The target is a DGC domain-containing protein from the archaeon Methanobrevibacter arboriphilus. Its site combines largely hydrophobic helical surface near the N-terminus with a more polar stretch of helices and loops, and the binder is a 71-residue, three-helix miniprotein.

Target sequence: MIILLINYTINYHNIKLENIYKYYKILKYRIIVGEKMENKISIAACNGMSALGLVGRAACNDLSTENDNILSICITATAADNQEFNQIIKKYPIIAINGCSDDCVNKILKSKDIETEKTYNIDKILEEKNLKVIDPSRLDSEGEKAVKELKNVIEAELKKM

Starting binder: DELRAAVYQLAQDILTIAQRMGNVDAGRRALQLLREDFAGSGVDDALPDVVAQIEARFDALDELDRQRRAS

Predicted complex (target, then binder):
């Protein structure tokens, strides 16, 4: 029952008004019960405050919530040289999701001697889809469309892997 | 151990969801719940830093919102 409720509510976490609160409790509960998942792919998103960074983090959050085989990696913890987090990062192949062509995620990972399996640039993906995201303070309808398109690109890559 | 990594990930998820929804106040409340729930849990050395980092990001979002309203 509790595991089914956690999975069910995680799948409903996204844009509903209410519930950073409920989402937070579900994630905390998942950690406390010590859920063991075989995470096969890690995704590291740009940690910037830009609209592109937000799109990347939102897509990674959605993917890890929707797929038991996907681990979302906090690049801020990696940059801070957190030894425990670095061990988690090296465990699985990594897809790097950068906001722009500066490749900041890849630079951080390279500085820790961590290789990536695949690298994407959100600005290039969105340009090819004629999508533009400007607002760093929230996702509007265009921002949510950008998240959906980024998820589609990543999901297609995971099938090839 | 894995608890420290989980606390960082939870804090980052709180920021992401709050920013996505445009609801900084709810994000700050969720962050304080995280702080309260993990106090005394063997991550007391990491909690202040994690909370401070995410609070600074919420402050930046509030500043952007203030600048937008002023224009």
């Amino acid at each position: 029952m509790i595991i089914l409720l956690i999975n069910y509510t995680i799948n409903y976490h996204n844009i509903k008004l209410e519930n950073i609160y409920k989402y937070y409790k579900i994630l905390k509960y998942r950690i406390i019960v010590g859920e063991k998942m075989e995470n096969k792919i890690s995704i590291a998103a740009c940690n910037g405050m830009s609209a592109l960074g937000l799109v990347g983090r939102a897509a990674c959050n959605d993917l890890s919530t929707e797929n038991d085989n996907i681990l979302s990696i906090c690049i801020t913890a990696t940059a801070a040289d957190n030894q425990e987090f670095n061990q988690i990062i090296k465990k699985y192949p990594i897809i790097a999701i950068n906001g722009c062509s500066d490749d900041c995620v890849n630079k951080i990972l390279k500085s820790k001697d961590i290789e990536t399996e695949k690298t994407y640039n959100i600005d290039k993906i969105l340009e090819e889809k004629n999508l533009k995201v400007i607002d760093p303070s929230r996702l509007d309808s265009e921002g949510e469309k950008a998240v959906k398109e980024l998820k589609n690109v990543i999901e297609a890559e995971l099938k090839k892997m | 151990d894995e608890l420290r990594a989980a606390v960082y990930q939870l804090a980052q998820d709180i920021l992401t969801i709050a920013q996505r929804m445009g609801n900084v106040d709810a994000g700050r409340r969720a962050l304080q719940l995280l702080r309260e729930d993990f106090a005394g849990s063997g991550v007391d050395d990491a909690l202040p830093d994690v909370v401070a980092q995410i609070e600074a990001r919420f402050d930046a979002l509030d500043e952007l919102d203030r600048q937008r309203r002023a224009s």

Binder helix 1 makes most of the initial contacts, running from target Glu84 and Phe85 to target Asp62 and Glu144. Helix 2 meets target Tyr21 and Tyr24, while helix 3 lies against the target loops bearing Met49 and Pro136. All structures here are predictions, and effects on binding are computed from them rather than measured.

## Variant 1: R4Y

Binder Arg4, at the start of helix 1, forms a salt bridge with target Glu84. The swap to tyrosine is computed to be favorable, and this variant becomes the reference, the design on which further swaps are made and judged. Tyr4 only grazes target Asn82, so the contacts do not explain the gain.

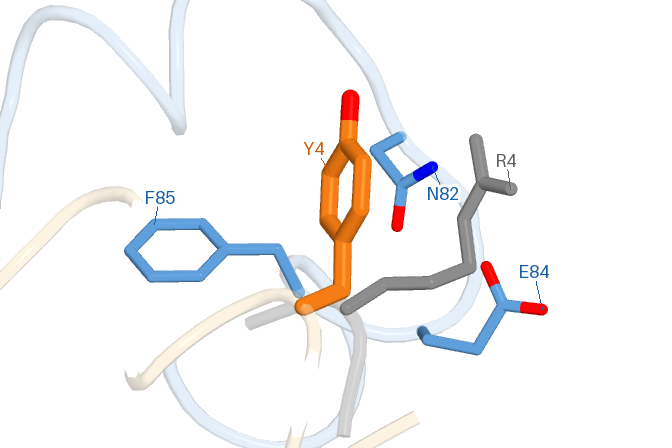
R4Y beside target Asn82, Glu84 and Phe85, with the old side chain gray, the new one orange and target residues blue. These views use one predicted model apiece and draw its polar contacts as dashes; some don't hold up in repeat predictions, and the text doesn't count them.

## Variant 2: R20K and M21S

At the other end of helix 1, binder Arg20 bridges target Asp62 and Glu144, rests on Ala58 and Leu139, and shares a backbone hydrogen bond with Leu139. Binder Met21 touches target His13. Swapping both is computed to be strongly unfavorable. No reliable pose emerges. Lysine may be unable to span two carboxylates as arginine does, though the loss of methionine could also matter.

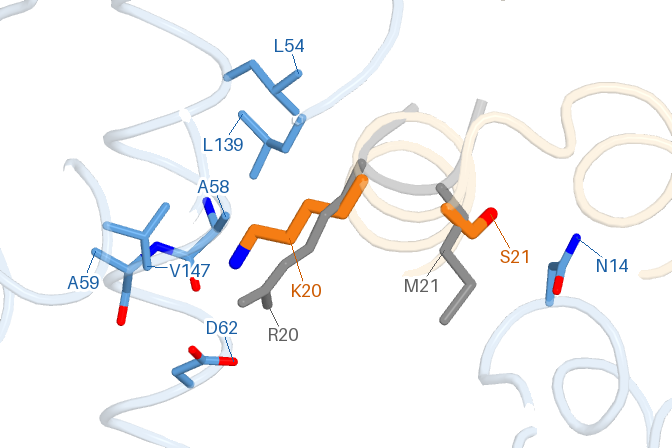
R20K and M21S laid onto the reference pose, near target Asn14, Ala58, Asp62 and Leu139.

## Variant 3: E2A and A26G

Binder Glu2, just before helix 1, lies against target Ile88, and binder Ala26 in helix 2 brushes target Leu17. Trimming both is computed to be favorable, giving a new reference. Ala2 now skims target Ile88, and Gly26 skims target Leu17 and Ile20. Removing a charge from beside a hydrophobic side chain may help, but neither swap is tested alone.

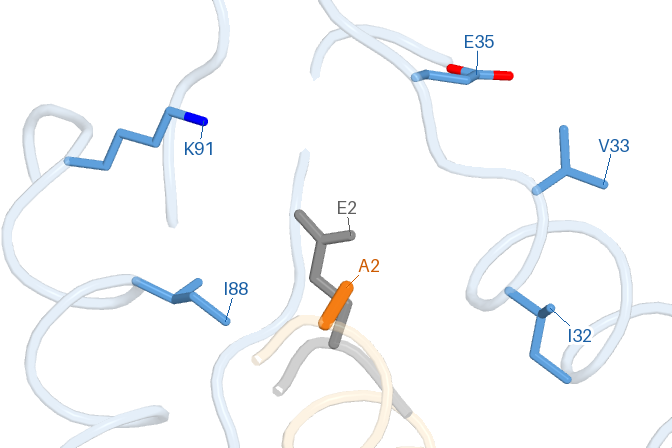
E2A among target Ile32, Glu35, Ile88 and Lys91.

## Variant 4: D1N and N23D

Binder loop residues Asp1 and Asn23 make glancing contact with target Glu84 and Leu17, respectively. The pair of swaps is computed to be highly unfavorable. Asn1 has no steady partner, and Asp23 stays near target Leu17. The binder shifts, losing contacts with target Cys74 and a hydrogen bond to Asn47. Such faint contacts at the swapped positions do not account for so large an effect.

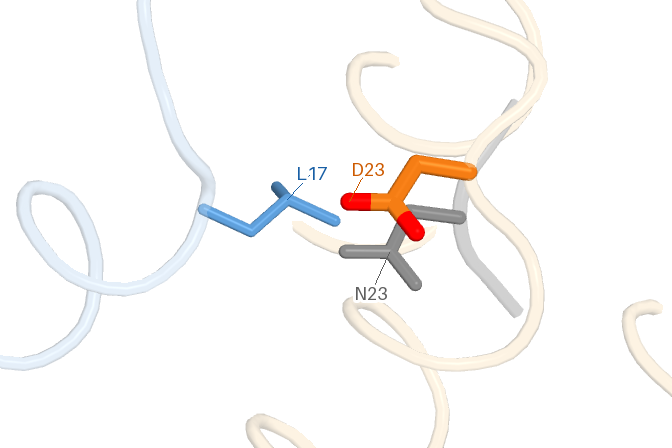
N23D near target Leu17, with the old binder laid onto the new pose.

## Variant 5: A6M and T16I

In helix 1, binder Ala6 touches target Ile31, while binder Thr16 sits on target Arg57 and Ala58 and hydrogen bonds to that arginine. Enlarging both is computed to be strongly unfavorable. Met6 reaches target Ile32, and Ile16 adds target Asn61 but loses the hydrogen bond. The pose moves, detaching binder Gln9 from target Ser72 and Cys74. Either the missing hydroxyl or the added bulk could be responsible.

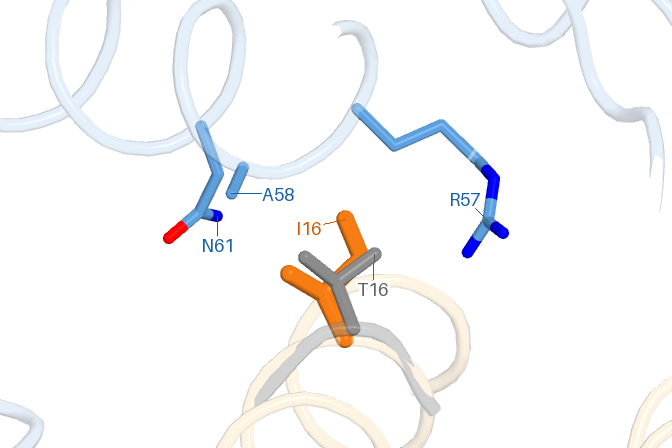
T16I against target Arg57, Ala58 and Asn61.

## Variant 6: R20Y and G26M

Binder Arg20 pairs with target Asp62 and Glu144, and binder Gly26 lies just within reach of target Leu17 and Ile20. This combination is computed to be very unfavorable, and the binder cannot be placed with confidence. Tyrosine cannot form the salt bridges, which is a likely cause, although methionine might also crowd helix 2.

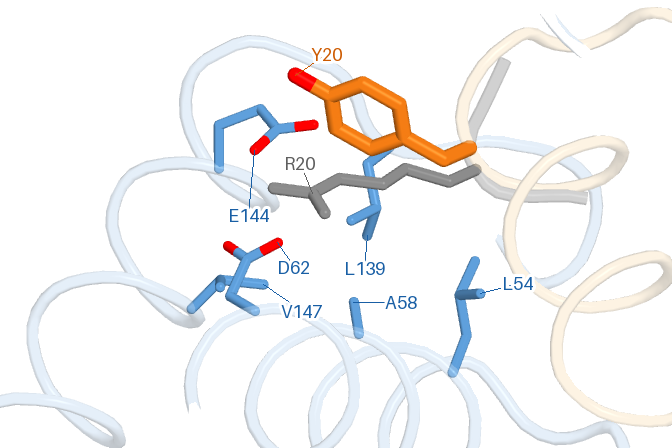
R20Y laid onto the reference pose, by target Asp62, Leu139 and Glu144.

## Variant 7: Q9L and R20K

Binder Gln9 in helix 1 contacts target Ser72 and hydrogen bonds to the backbone of Cys74, while binder Arg20 holds the target's acidic pair. Replacing them is computed to be strongly unfavorable, with no trustworthy pose. Three variants lacking Arg20 have now behaved alike, suggesting that its guanidinium group matters, though each carries a second swap.

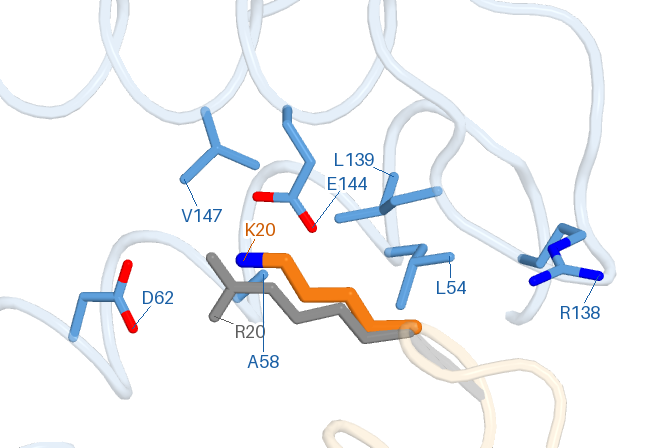
R20K laid onto the reference pose, by target Asp62, Arg138, Leu139 and Glu144.

## Variant 8: R57F

Binder Arg57 in helix 3 touches target Asn47 and Met49, hydrogen bonds to the Asn47 backbone, and sits close to the target's own Arg57. Phenylalanine here is computed to be about neutral, so the reference stands. The ring keeps only target Met49, and binder Gln9 and Asp13 lose hydrogen bonds to target Cys74 and Asn61. Relief of charge repulsion may offset these losses.

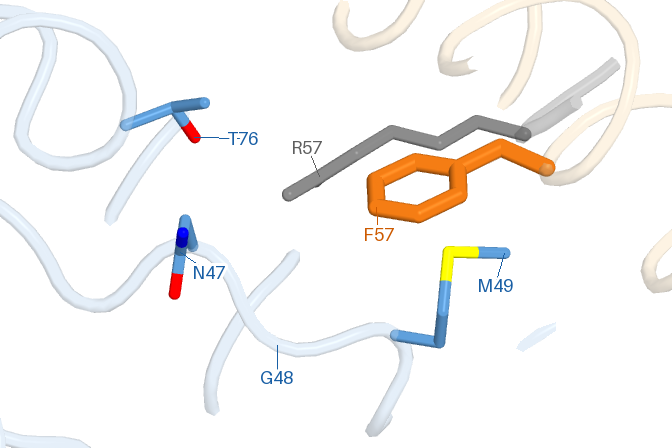
R57F beside target Asn47, Gly48, Met49 and Thr76.

## Variant 9: Y4E and Q12D

Binder Tyr4 grazes target Asn82 and Glu84. Binder Gln12, midway along helix 1, hydrogen bonds to target Asn47 and rests on Cys74. Together the swaps are computed to be unfavorable. Glu4 gains a hydrogen bond to target Asn82, but Asp12 scarcely reaches target Cys74 and Thr76. The shifted binder gains contacts at target Met49 and Thr76 while losing others at Ser72, Ala58 and Tyr21. Aspartate may be too short to stand in for glutamine.

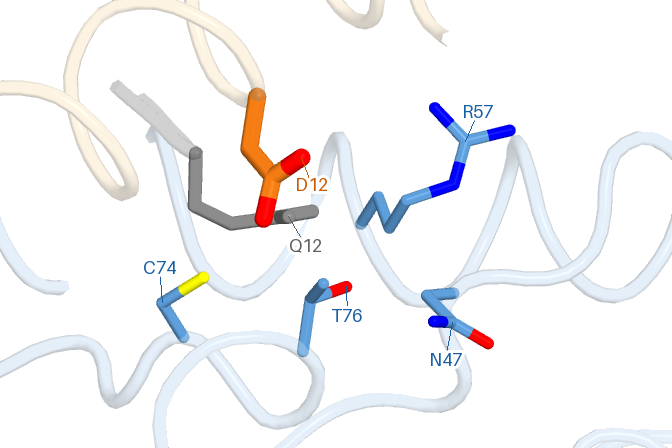
Q12D with target Asn47, Arg57, Cys74 and Thr76.

## Variant 10: Q12D and D65E

Binder Gln12 engages target Asn47 and Cys74, whereas binder Asp65 in helix 3 has no steady partner. The result is computed to be strongly unfavorable, and no dependable pose is found. Suspicion falls on Q12D, shared with the previous variant, but the larger penalty here suggests that the accompanying swaps matter too.

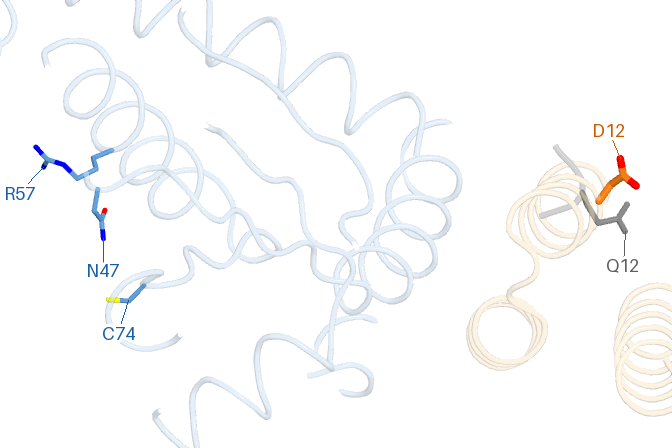
Q12D near target Asn47, Arg57 and Cys74.

## Variant 11: I17Q and L61V

Binder Ile17 in helix 1 lies against target Ile20 and Tyr23, and binder Leu61 in helix 3 against target Met49. The double swap is computed to be favorable and becomes the reference. Gln17 meets target Ile6, while Val61 keeps target Met49. In the shifted pose, the backbones of binder Leu3 and Ala5 hydrogen bond to target Glu84, and binder Ala6 meets target Tyr24. Binder Gln9 and Asp13 give up their bonds to target Cys74 and Asn61. The gain may come from this overall reseating, and cannot be assigned to either swap.

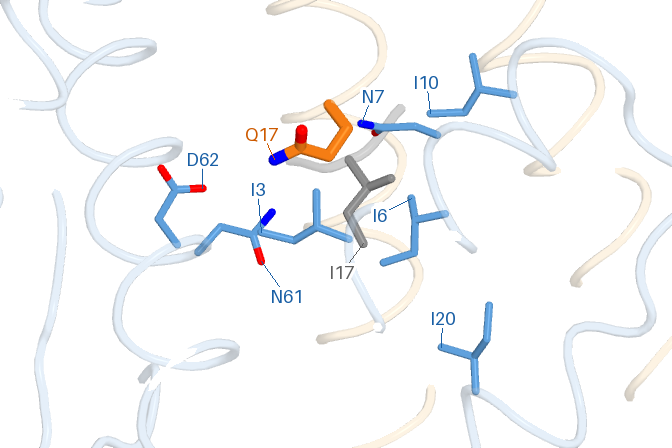
I17Q among target Ile6, Asn7, Ile10 and Ile20.

## Variant 12: Y4E

Binder Tyr4 now rests on target Asn82 and Phe85. Glutamate is computed to make little difference and is not kept. Glu4 brushes target Asn82 and Glu84, and binder Ala5 loses its backbone bond to the latter. The ring therefore seems dispensable in this pose, hinting that the earlier gain at this position came from removing arginine.

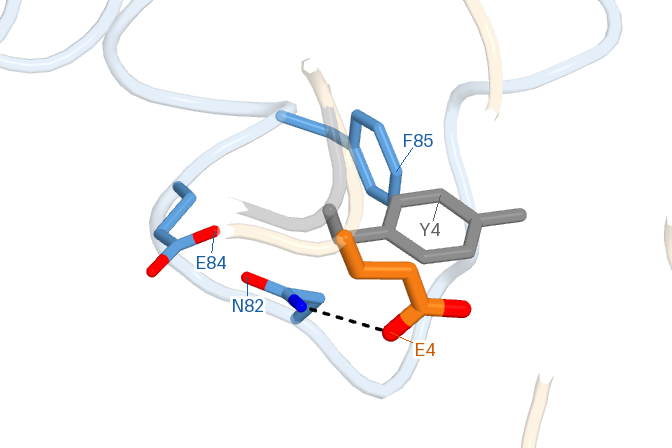
Y4E beside target Asn82, Glu84 and Phe85.

## Variant 13: Q9A

In the current reference, binder Gln9 leans on target Tyr24. Cutting it back to alanine is computed to be essentially neutral, leaving the reference unchanged. Ala9 retains that contact, and binder Leu33 picks up target Leu17. With its earlier hydrogen bond already gone, the amide apparently contributes little.

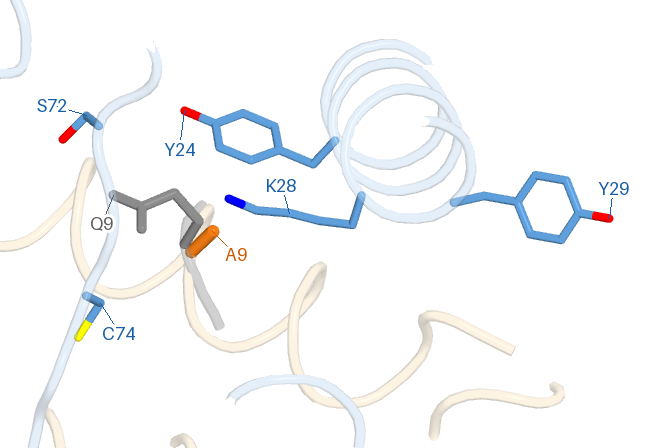
Q9A with target Tyr24, Lys28, Ser72 and Cys74.

## Variant 14: L15Q

Binder Leu15 in helix 1 makes a hydrophobic contact with target Met49. This single swap is computed to be strongly unfavorable. Gln15 hydrogen bonds to target Asn47 instead, and the binder moves, gaining a contact with target Ser137 but losing several at Glu84 and Phe85. Nonpolar packing here probably holds helix 1 in place in a way the new hydrogen bond cannot.

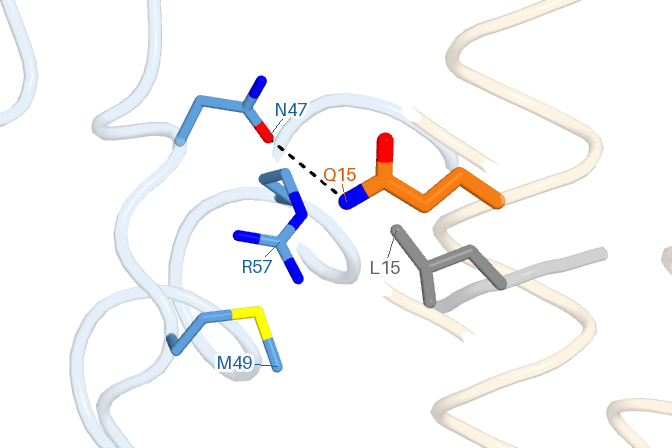
L15Q near target Asn47, Met49 and Arg57.

## Variant 15: T16F and G26I

Binder Thr16 hydrogen bonds to target Arg57 and touches Ala58, while binder Gly26 grazes target Ile10. The bulkier pair is computed to be highly unfavorable. Phe16 spreads over target Leu54, Arg57, Ala58 and Asn61 without the hydrogen bond, and Ile26 finds no steady partner. The pose shifts, again shedding contacts at target Glu84 and Phe85. As with T16I, position 16 appears to suit a small polar residue, though neither swap is isolated.

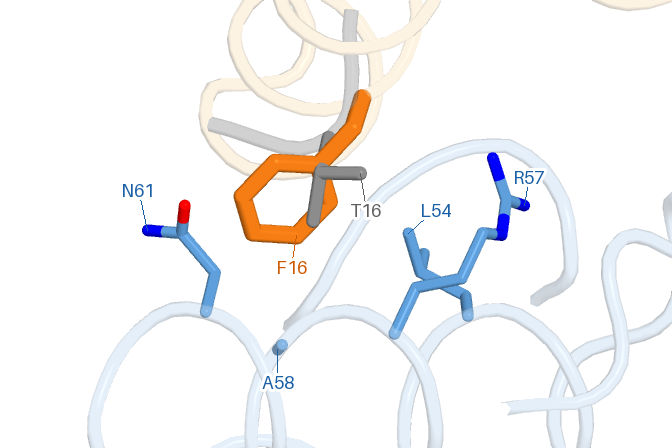
T16F against target Leu54, Arg57, Ala58 and Asn61.

## Variant 16: V7Y and Q12L

In helix 1, binder Val7 sits on target Tyr21 and binder Gln12 on target Cys74. Changing both is computed to be very unfavorable. Tyr7 has no steady contact, while Leu12 keeps target Cys74. The displaced binder gains contacts at target Ser137, loses others at Glu84 and Phe85, and brings its own Arg68 near target Arg138. Tyrosine may be too large for valine's place, or position 12 may need its amide.

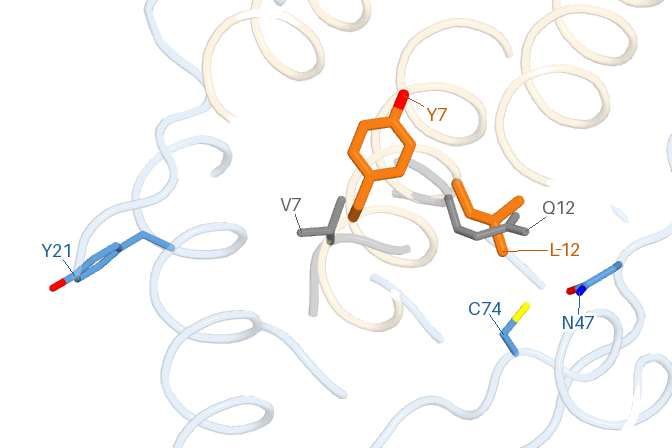
Q12L and V7Y with target Tyr21, Asn47 and Cys74.

## The resulting design

The best design is variant 11, which carries E2A, R4Y, I17Q, A26G and L61V and is computed to be far more favorable than the start, with a confidently predicted interface.

Final binder: DALYAAVYQLAQDILTQAQRMGNVDGGRRALQLLREDFAGSGVDDALPDVVAQIEARFDAVDELDRQRRAS

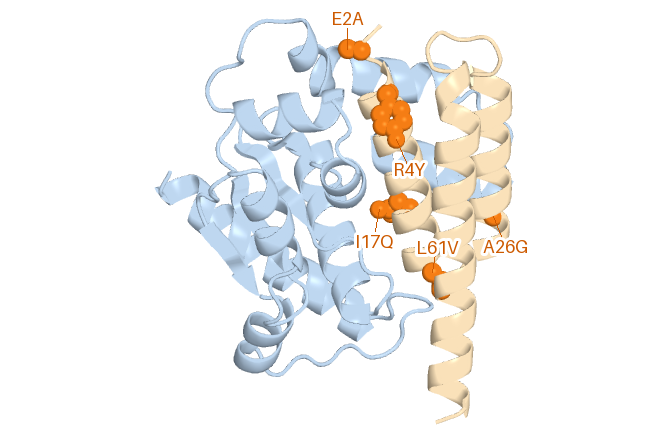
The whole final complex, with the target pale blue, the binder pale orange and side chains that differ from the start as orange spheres.

The predictions favor a binder anchored through helix 1. The clearest single requirement is a hydrophobic residue such as Leu15 against target Met49. Paired swaps also point to Arg20 for target Asp62 and Glu144, a small hydrogen-bonding Thr16 for target Arg57, and Gln12 beside target Cys74. In the model, binder Ala6, Val7 and Leu10 cover target Tyr21, the start of helix 1 offers its backbone to target Glu84, and helix 3 adds nonpolar packing on target Met49 and a salt bridge from binder Arg68 to target Asp135.

Binder positions 4, 9 and 57 tolerate some change, although tyrosine is preferred to arginine at 4. The predictions argue against a polar residue at 15 and, less directly, against bulk at 7 or 16, aspartate at 12, replacing Arg20, or combining D1N with N23D. An extra local contact is not expected to help binding if it unseats the rest of helix 1.